The target was flagellar hook-length control protein-like C-terminal domain-containing protein, from Pseudomonadota (possibly just one domain of it).

Target sequence: MFMRGARVTFTNELMKNSVVSFMSQNTDLRNDMMLTFRVHLSDNALLLVQLFPSEGEAAEYDKGVAPLVEQIRDMGAKIDMLSGDSSHFKVAGDLRLNQLHGEAR

Starting nanobody, numbered sequentially along the chain: QVQLQESGGGLVQAGGSLRLSCVASGRIDSDTLMVWFRQAPGKERKFVAAIKRDKTDYAESVKGRFTISRDNAKNTVHLQMNSLKPEDTAVYYCHSFNPYEVLSYWGKGTQVTVSS

Backbone model:
């Protein structure tokens, strides 16, 4: 499994909200993305976390979102890409996704 | 495709007012984020004000002095600039970001010069 992330600081709160809305509708769970969540660091900053089956799927996702990333940079956002090979990714024994939402699917 | 054209810049004395306009050649909808940025010589482009639907946001340095508004009938965004200071001197750019098309557009800019 391959972990990807970004720390993004937007120039304003409306910009952050617009990009998050776009991602929620268009890019979240795209290209076999297994999981994503965001940590809201401040009104205009977030940490984005993404999990892919492999580096290959992450690379295909990156190609697809490159136009958005360039536009966000052109708007003055600071984007710090975060990546690392997961060597010891562990999940609790019988943890299931419905336990994270509290609802069965 | 959208083209943006700014107008309303000029020379003004400190304490004065200007009203900038940004006219879009294509239709912009309420979900389009419209932003004013400014760039002083030799400096990075900086955020000034943004509008999306009925929500607005401002850089701290301009809060209470500048007001962003939108005229949907005319595809126009305005920046009312009051109590101008010499540090407001910059080229002002209009920018649009459409979250549905992954497209953004920049105007060519309009010069604002505030003399003391």
């Amino acid at each position: 499994m391959f972990m990807r992330g970004a720390r993004v600081t937007f120039t304003n709160e409306l910009m952050k909200n617009s990009v998050v809305s776009f991602m929620s509708q268009n890019t979240d769970l795209r290209n076999d993305m297994m999981l994503t969540f965001r940590v809201h660091l401040s009104d205009n900053a977030l940490l984005l976390v993404q999990l892919f089956p492999s580096e290959g799927e992450a690379a295909e996702y990156d190609k697809g979102v490159a136009p958005l990333v360039e536009q966000i940079r052109d708007m003055g956002a600071k984007i710090d890409m975060l990546s690392g090979d997961s060597s010891h990714f562990k999940v609790a024994g019988d943890l299931r996704l419905n336990q994270l939402h509290g609802e069965a699917r | 495709q959208v083209q943006l054209q700014e107008s309303g810049g000029g020379l003004v004395q400190a304490g004065g007012s200007l009203r900038l306009s940004c006219v879009a050649s294509g239709r912009i909808d309420s979900d389009t984020l419209m932003v004013w940025f400014r760039q002083a010589p030799g400096k990075e482009r900086k955020f000034v004000a943004a509008i999306k639907r009925d929500k607005t946001d401002y850089a701290e340095s301009v809060k209470g002095r500048f007001t962003i508004s939108r005229d949907n009938a005319k595809n126009t965004v305005h920046l009312q600039m009051n109590s101008l200071k010499p540090e407001d001197t910059a080229v002002y750019y209009c920018h649009s970001f459409n979250p549905y098309e992954v497209l953004s557009y920049w105007g060519k800019g309009t010069q604002v010069t505030v003399s003391s």

Every structure and binding outcome here was predicted, not measured.

The first candidate, K to E at position 55 with F to Y at position 97, left the binder's predicted hold looser than at the start. K55 in CDR2 had rested against target L14, and F97 in CDR3 against target S18, V19, L68, Q71 and M75. The mutant could not be placed reliably, so the cost could have come from the reversed charge, the added hydroxyl or both.

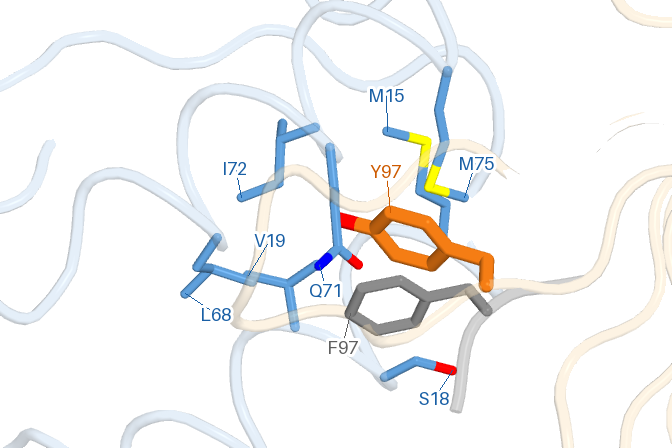
F to Y at position 97, overlaid on the earlier pose, with the old side chain gray, the new one orange and target residues, including V19, L68 and M75, blue. Throughout, dashed lines are the polar contacts of just the one model drawn; the discussion ignores those that don't recur across predictions.

With K to M at position 52, in CDR2, predicted binding went up. The lysine had hydrogen-bonded to target S18, whereas methionine only grazed target L14 and S18. Binder F97 also lost contact with target S18, and binder S104 its backbone hydrogen bond to target Q71. These losses did not explain the gain, though an uncharged side chain may have sat more comfortably beside the target's leucine. This candidate became the current lead.

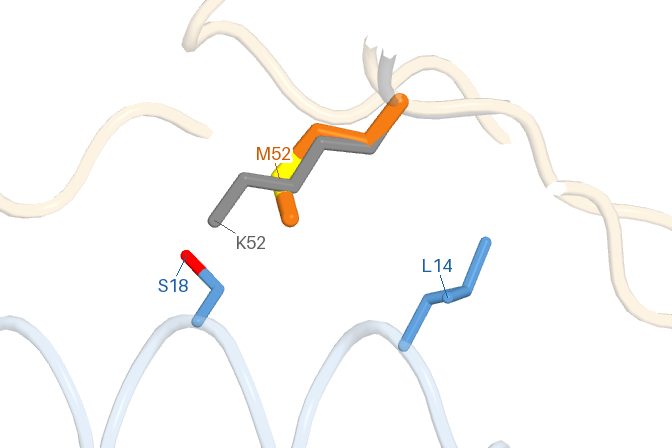
K to M at position 52, with target L14 and S18.

Next came F to Y at position 97 alone, and the modelled hold was far looser than the current lead's. The phenylalanine had lain against target V19, L68, Q71, I72 and M75, while tyrosine gave no dependable pose. That largely hydrophobic patch probably could not repay the cost of stripping water from a hydroxyl.

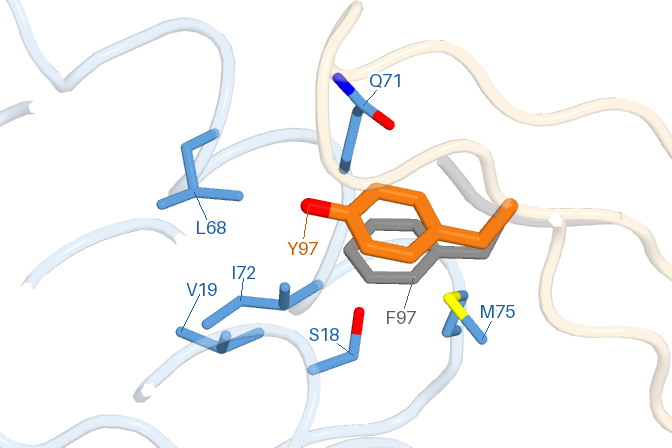
F to Y at position 97, overlaid on the earlier pose near target V19, L68, I72 and M75.

Two CDR3 mutations, E to L at position 101 and S to G at position 104, left the predicted hold tighter. Position 101 had no lasting target contact before or after, and glycine gave up the serine's packing against target Q71. Nearby, binder Y100 gained a hydrogen bond to target N26, so the loop may have settled differently. Neither mutation could be credited separately, and both passed into the current lead.

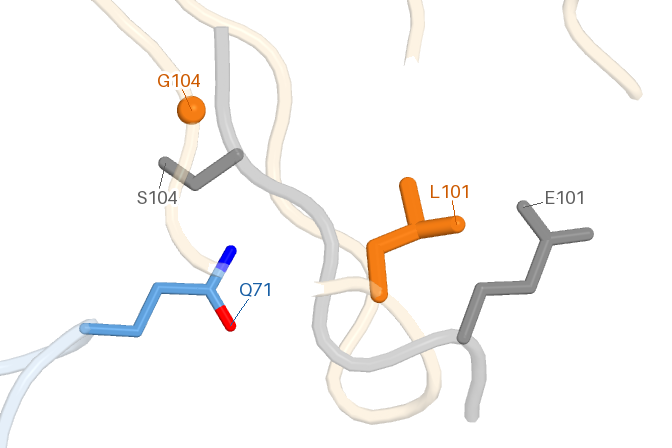
S to G at position 104 and E to L at position 101, with target Q71.

With F to T at position 97 and Y to M at position 100, computed binding fell sharply. Binder F97 had been nestled among target M15, V19, L68, Q71, I72 and M75, while binder Y100 had touched target F22 and bonded to N26. No reliable complex emerged, plausibly because threonine was too small for the patch and methionine lacked the tyrosine's hydroxyl.

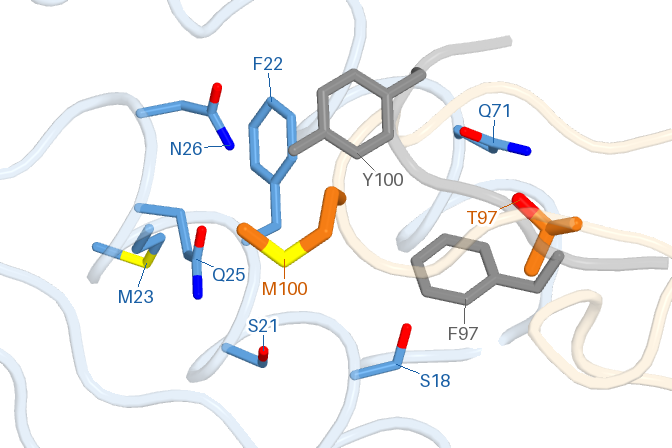
F to T at position 97 and Y to M at position 100, overlaid on the earlier pose near target F22, N26 and Q71.

The next candidate paired D to N at position 57 with L to F at position 103, and its expected hold was much looser. D57 in CDR2 had packed against target L14 and hydrogen-bonded to the backbone of target E13, despite that residue's like charge. L103 in CDR3 had only brushed target Q71. The mutant's placement was too uncertain to show which mutation mattered.

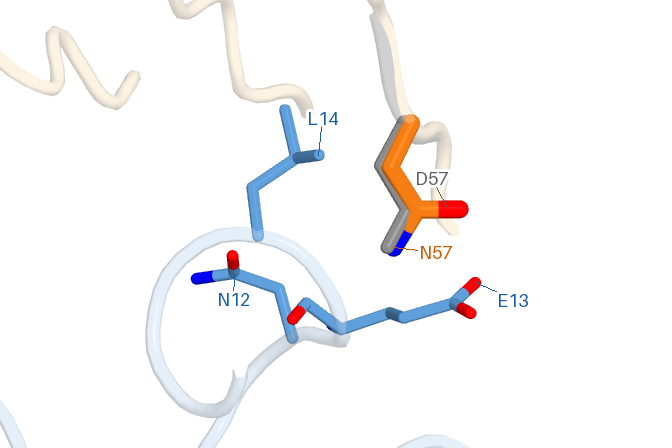
D to N at position 57, overlaid on the earlier pose near target N12, E13 and L14.

Combining D to N at position 57 with N to I at position 98 left the predicted hold far looser, with no trustworthy pose. N98 in CDR3 had made only glancing contact with target Q71. Suspicion fell on the mutation shared with the previous candidate: aspartate may have accepted the target's backbone hydrogen bond well enough to outweigh the repulsion. Asparagine at 57 was never tested alone, however.

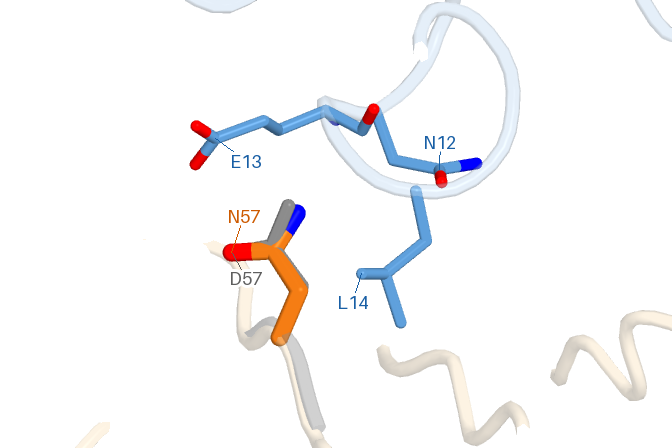
D to N at position 57 beside target N12, E13 and L14, with this candidate superimposed on the earlier pose.

With Y to P at position 100, modelled binding went down. Tyrosine had leaned on target F22 and hydrogen-bonded to target N26, whereas proline scarcely reached F22 and had no hydroxyl to offer. Binder framework residue F37 also lost contact with target T11. The missing reach probably accounted for the drop, though proline may also have constrained the loop.

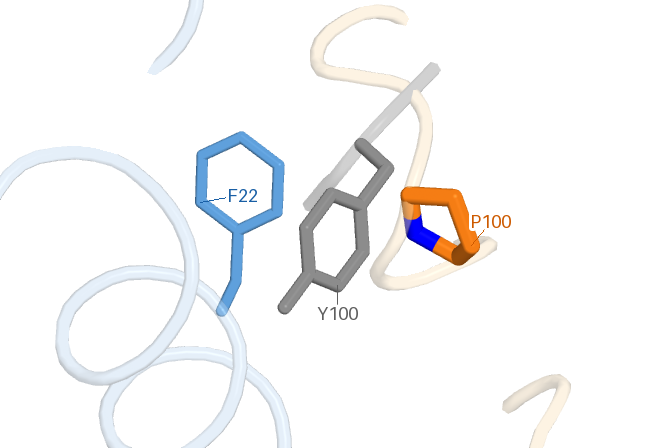
Y to P at position 100 beside target F22, with the earlier binder overlaid on the new pose.

For F to H at position 97 with L to I at position 101, the predicted effect was a much looser hold. The binder no longer had a well-defined place on the target. Since its L101 had made no steady contact, the likelier cause was the smaller, more polar histidine facing target V19, L68 and M75.

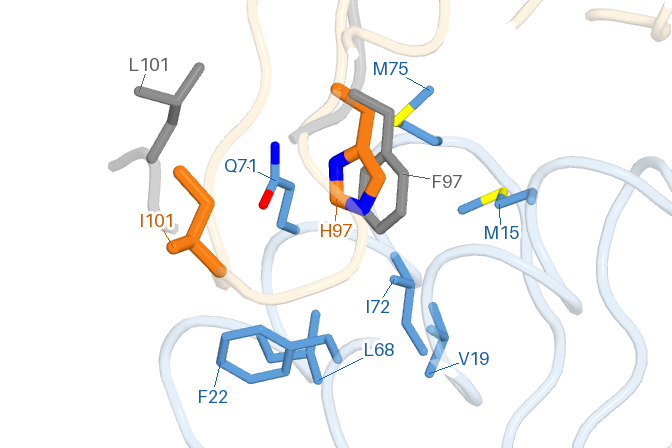
F to H at position 97 and L to I at position 101, overlaid on the earlier pose near target V19, F22, L68 and M75.

N to Y at position 98 left the computed hold looser than the current lead's. Asparagine had skimmed target Q71, and tyrosine found no steady partner. Binder Y100 lost its hydrogen bond to target N26, and binder F37 its contact with target T11, suggesting that the large ring unsettled the fit indirectly.

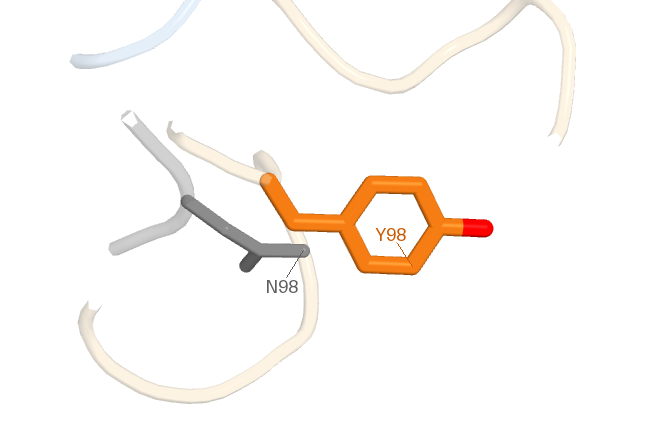
N to Y at position 98, with no target residue near enough to draw.

With L to D at position 33 and P to L at position 99, predicted binding dropped steeply. L33 in CDR1 had packed against target L14 and M15, and P99 in CDR3 against target F22. A carboxylate beside leucine and methionine would be costly to bury, but this candidate gave no credible pose and did not separate the two mutations.

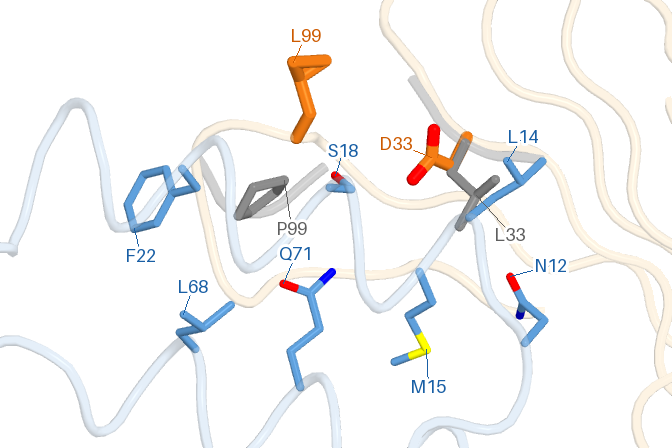
L to D at position 33 and P to L at position 99, overlaid on the earlier pose near target L14, M15 and F22.

Another candidate carried A to I at position 50 and F to L at position 97, and its modelled hold was far looser. In CDR2, alanine had lightly touched target N12 and L14, and isoleucine now packed against target L14 and M15. But the pose shifted: binder L33 traded those same residues for target S18, binder F37 left target T11, and binder L97 kept only target L68. Crowding at 50 and lost bulk at 97 could each have contributed.

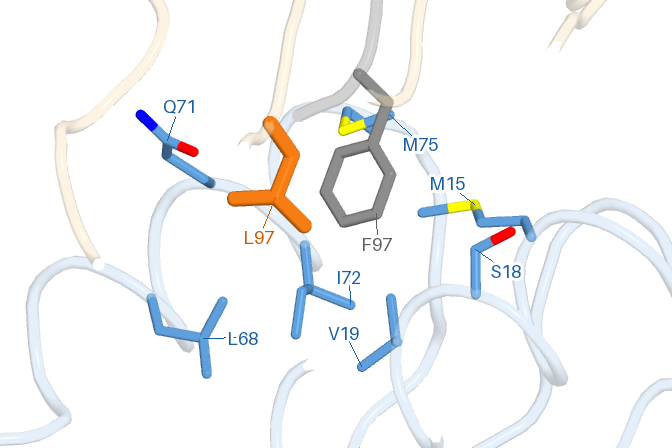
F to L at position 97, with target M15, V19, L68, Q71 and M75.

S in place of F at position 97 left the expected hold much looser, and the complex could not be modelled with confidence. A small polar serine presumably could not cover the surface that phenylalanine had spanned, from target M15 and V19 across to L68, I72 and M75.

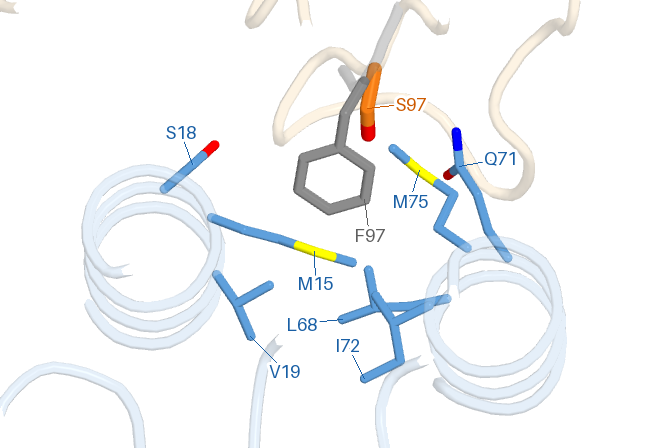
F to S at position 97, overlaid on the earlier pose near target M15, V19, L68 and M75.

With V to D at position 35 and F to L at position 97, computed binding went far down. In CDR1, aspartate only grazed target N12 and M75, as valine had, while leucine reduced the phenylalanine's broad packing to faint contact with target S18, V19 and Q71. Other contacts rearranged, with binder P99 moving from target F22 to S18 and binder V102 picking up F22. Poorer packing at 97 was a likely cause, though a charge near target M75 may also have hurt.

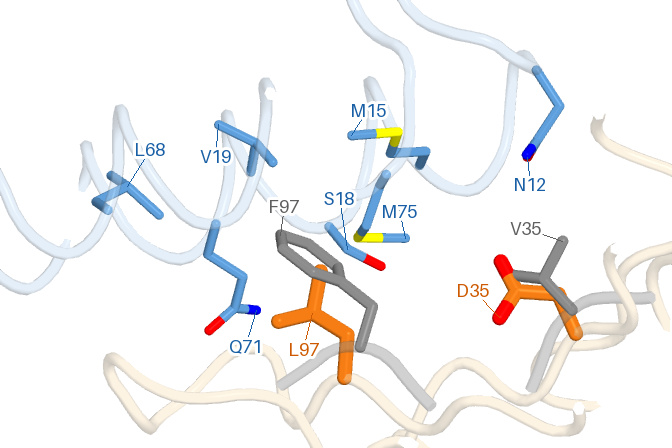
V to D at position 35 and F to L at position 97, with target N12, V19, Q71 and M75.

The mutations L to F at position 33 and A to S at position 50 gave a far looser predicted hold. Binder L33 had sat against target L14 and M15, with binder A50 just reaching target N12 and L14. No convincing pose remained, perhaps because this corner had little tolerance for a larger ring or an added hydroxyl.

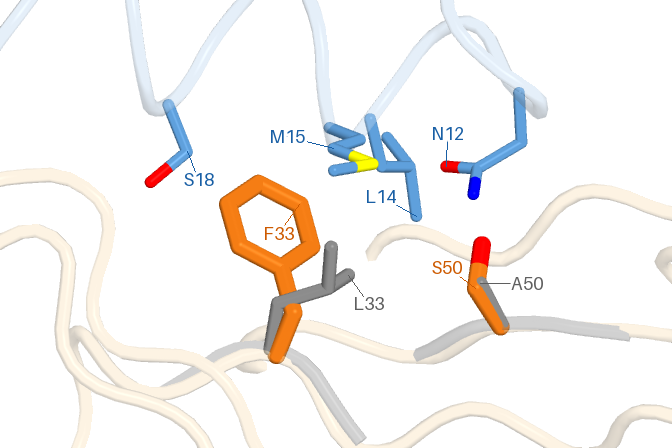
L to F at position 33 and A to S at position 50, overlaid on the earlier pose near target N12, L14 and M15.

P to L at position 99 with L to E at position 103 left the modelled hold tighter. Proline had packed only against target F22, whereas leucine also reached target S18 and V19. Position 103 still just brushed target Q71. Binder D57 gained a hydrogen bond to the backbone of target L14, binder G104 a backbone hydrogen bond to target Q71, and binder V102 contact with target L68. In exchange, binder F97 lost target V19 and I72, and binder Y100 lost target F22. The leucine's wider coverage was a plausible but unisolated cause, and it pointed to aspartate at 33 as the problem in the earlier pairing. Both mutations joined the current lead.

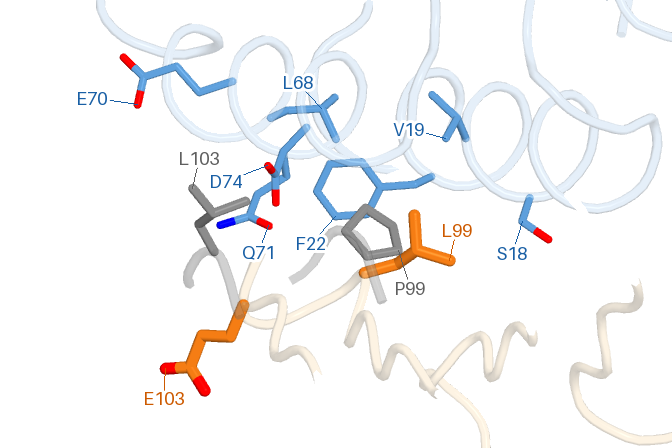
P to L at position 99 and L to E at position 103, with target S18, V19, F22 and Q71.

With A to F at position 50, predicted binding went down sharply. Alanine had been in slight contact with target N12 and L14, and the mutant had no reliable placement. The ring probably needed more room than that spot offered.

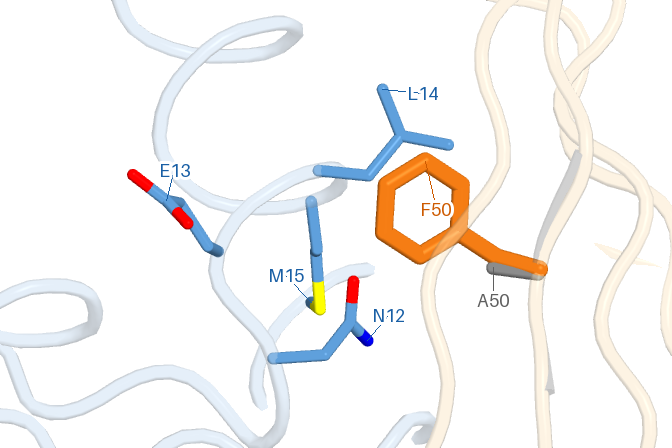
A to F at position 50, overlaid on the earlier pose near target N12, E13, L14 and M15.

For F to E at position 97, the computed effect was a far looser hold. In the current lead, phenylalanine lay against target L68, Q71 and M75. Glutamate yielded no dependable pose, consistent with the cost of removing a ring and pressing a charge against a mostly nonpolar surface.

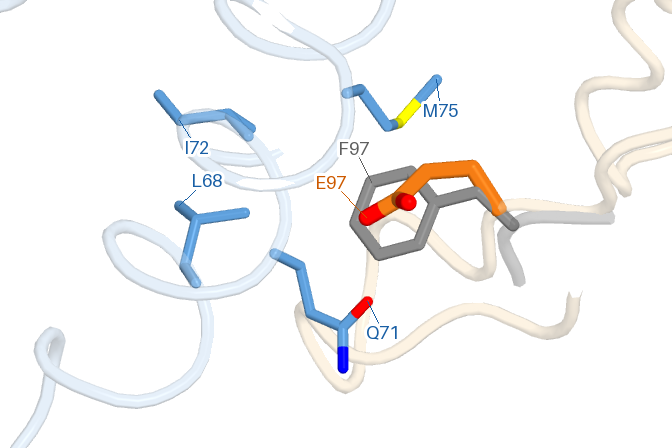
F to E at position 97, overlaid on the earlier pose near target L68, Q71, I72 and M75.

The best design overall carried K to M at position 52, P to L at position 99, E to L at position 101, L to E at position 103 and S to G at position 104. It was predicted to bind far better than the start, with moderate confidence in the modelled interface.

Final sequence: QVQLQESGGGLVQAGGSLRLSCVASGRIDSDTLMVWFRQAPGKERKFVAAIMRDKTDYAESVKGRFTISRDNAKNTVHLQMNSLKPEDTAVYYCHSFNLYLVEGYWGKGTQVTVSS

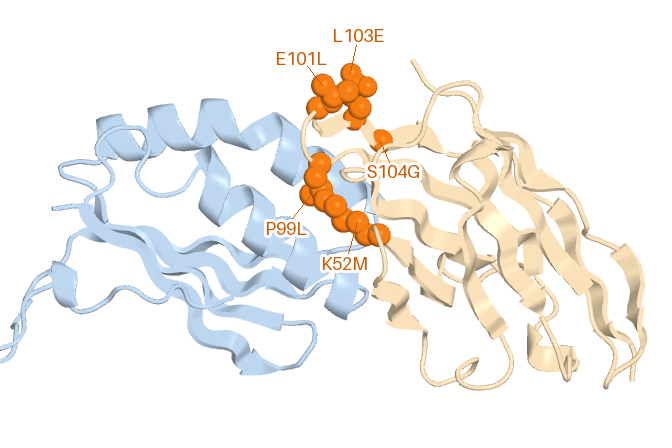
The final complex, with the target pale blue, the binder pale orange and side chains that differ from the start as orange spheres.

Above all, the predictions favored phenylalanine at binder position 97, against target L68, Q71 and M75: every candidate that replaced it fared worse, even with tyrosine. Around target L14 and M15, they favored binder L33, a small alanine at 50, methionine over lysine at 52, and aspartate at 57 bonding to the target backbone. In CDR3 they favored leucine at 99, spanning target S18, V19 and F22, and glycine at 104, its backbone bonded to target Q71. The evidence at 33, 57, 99 and 104 came only from paired mutations. Binder F37 and H95 on target M75, F47 on target T11 and N12, V102 on target P67 and L68, and W106 on target D74 also carried the interface but were never varied. The predictions disfavored smaller, polar or charged residues at binder position 97, bulk at 50, tyrosine at 98, proline at 100 and probably a negative charge at 33.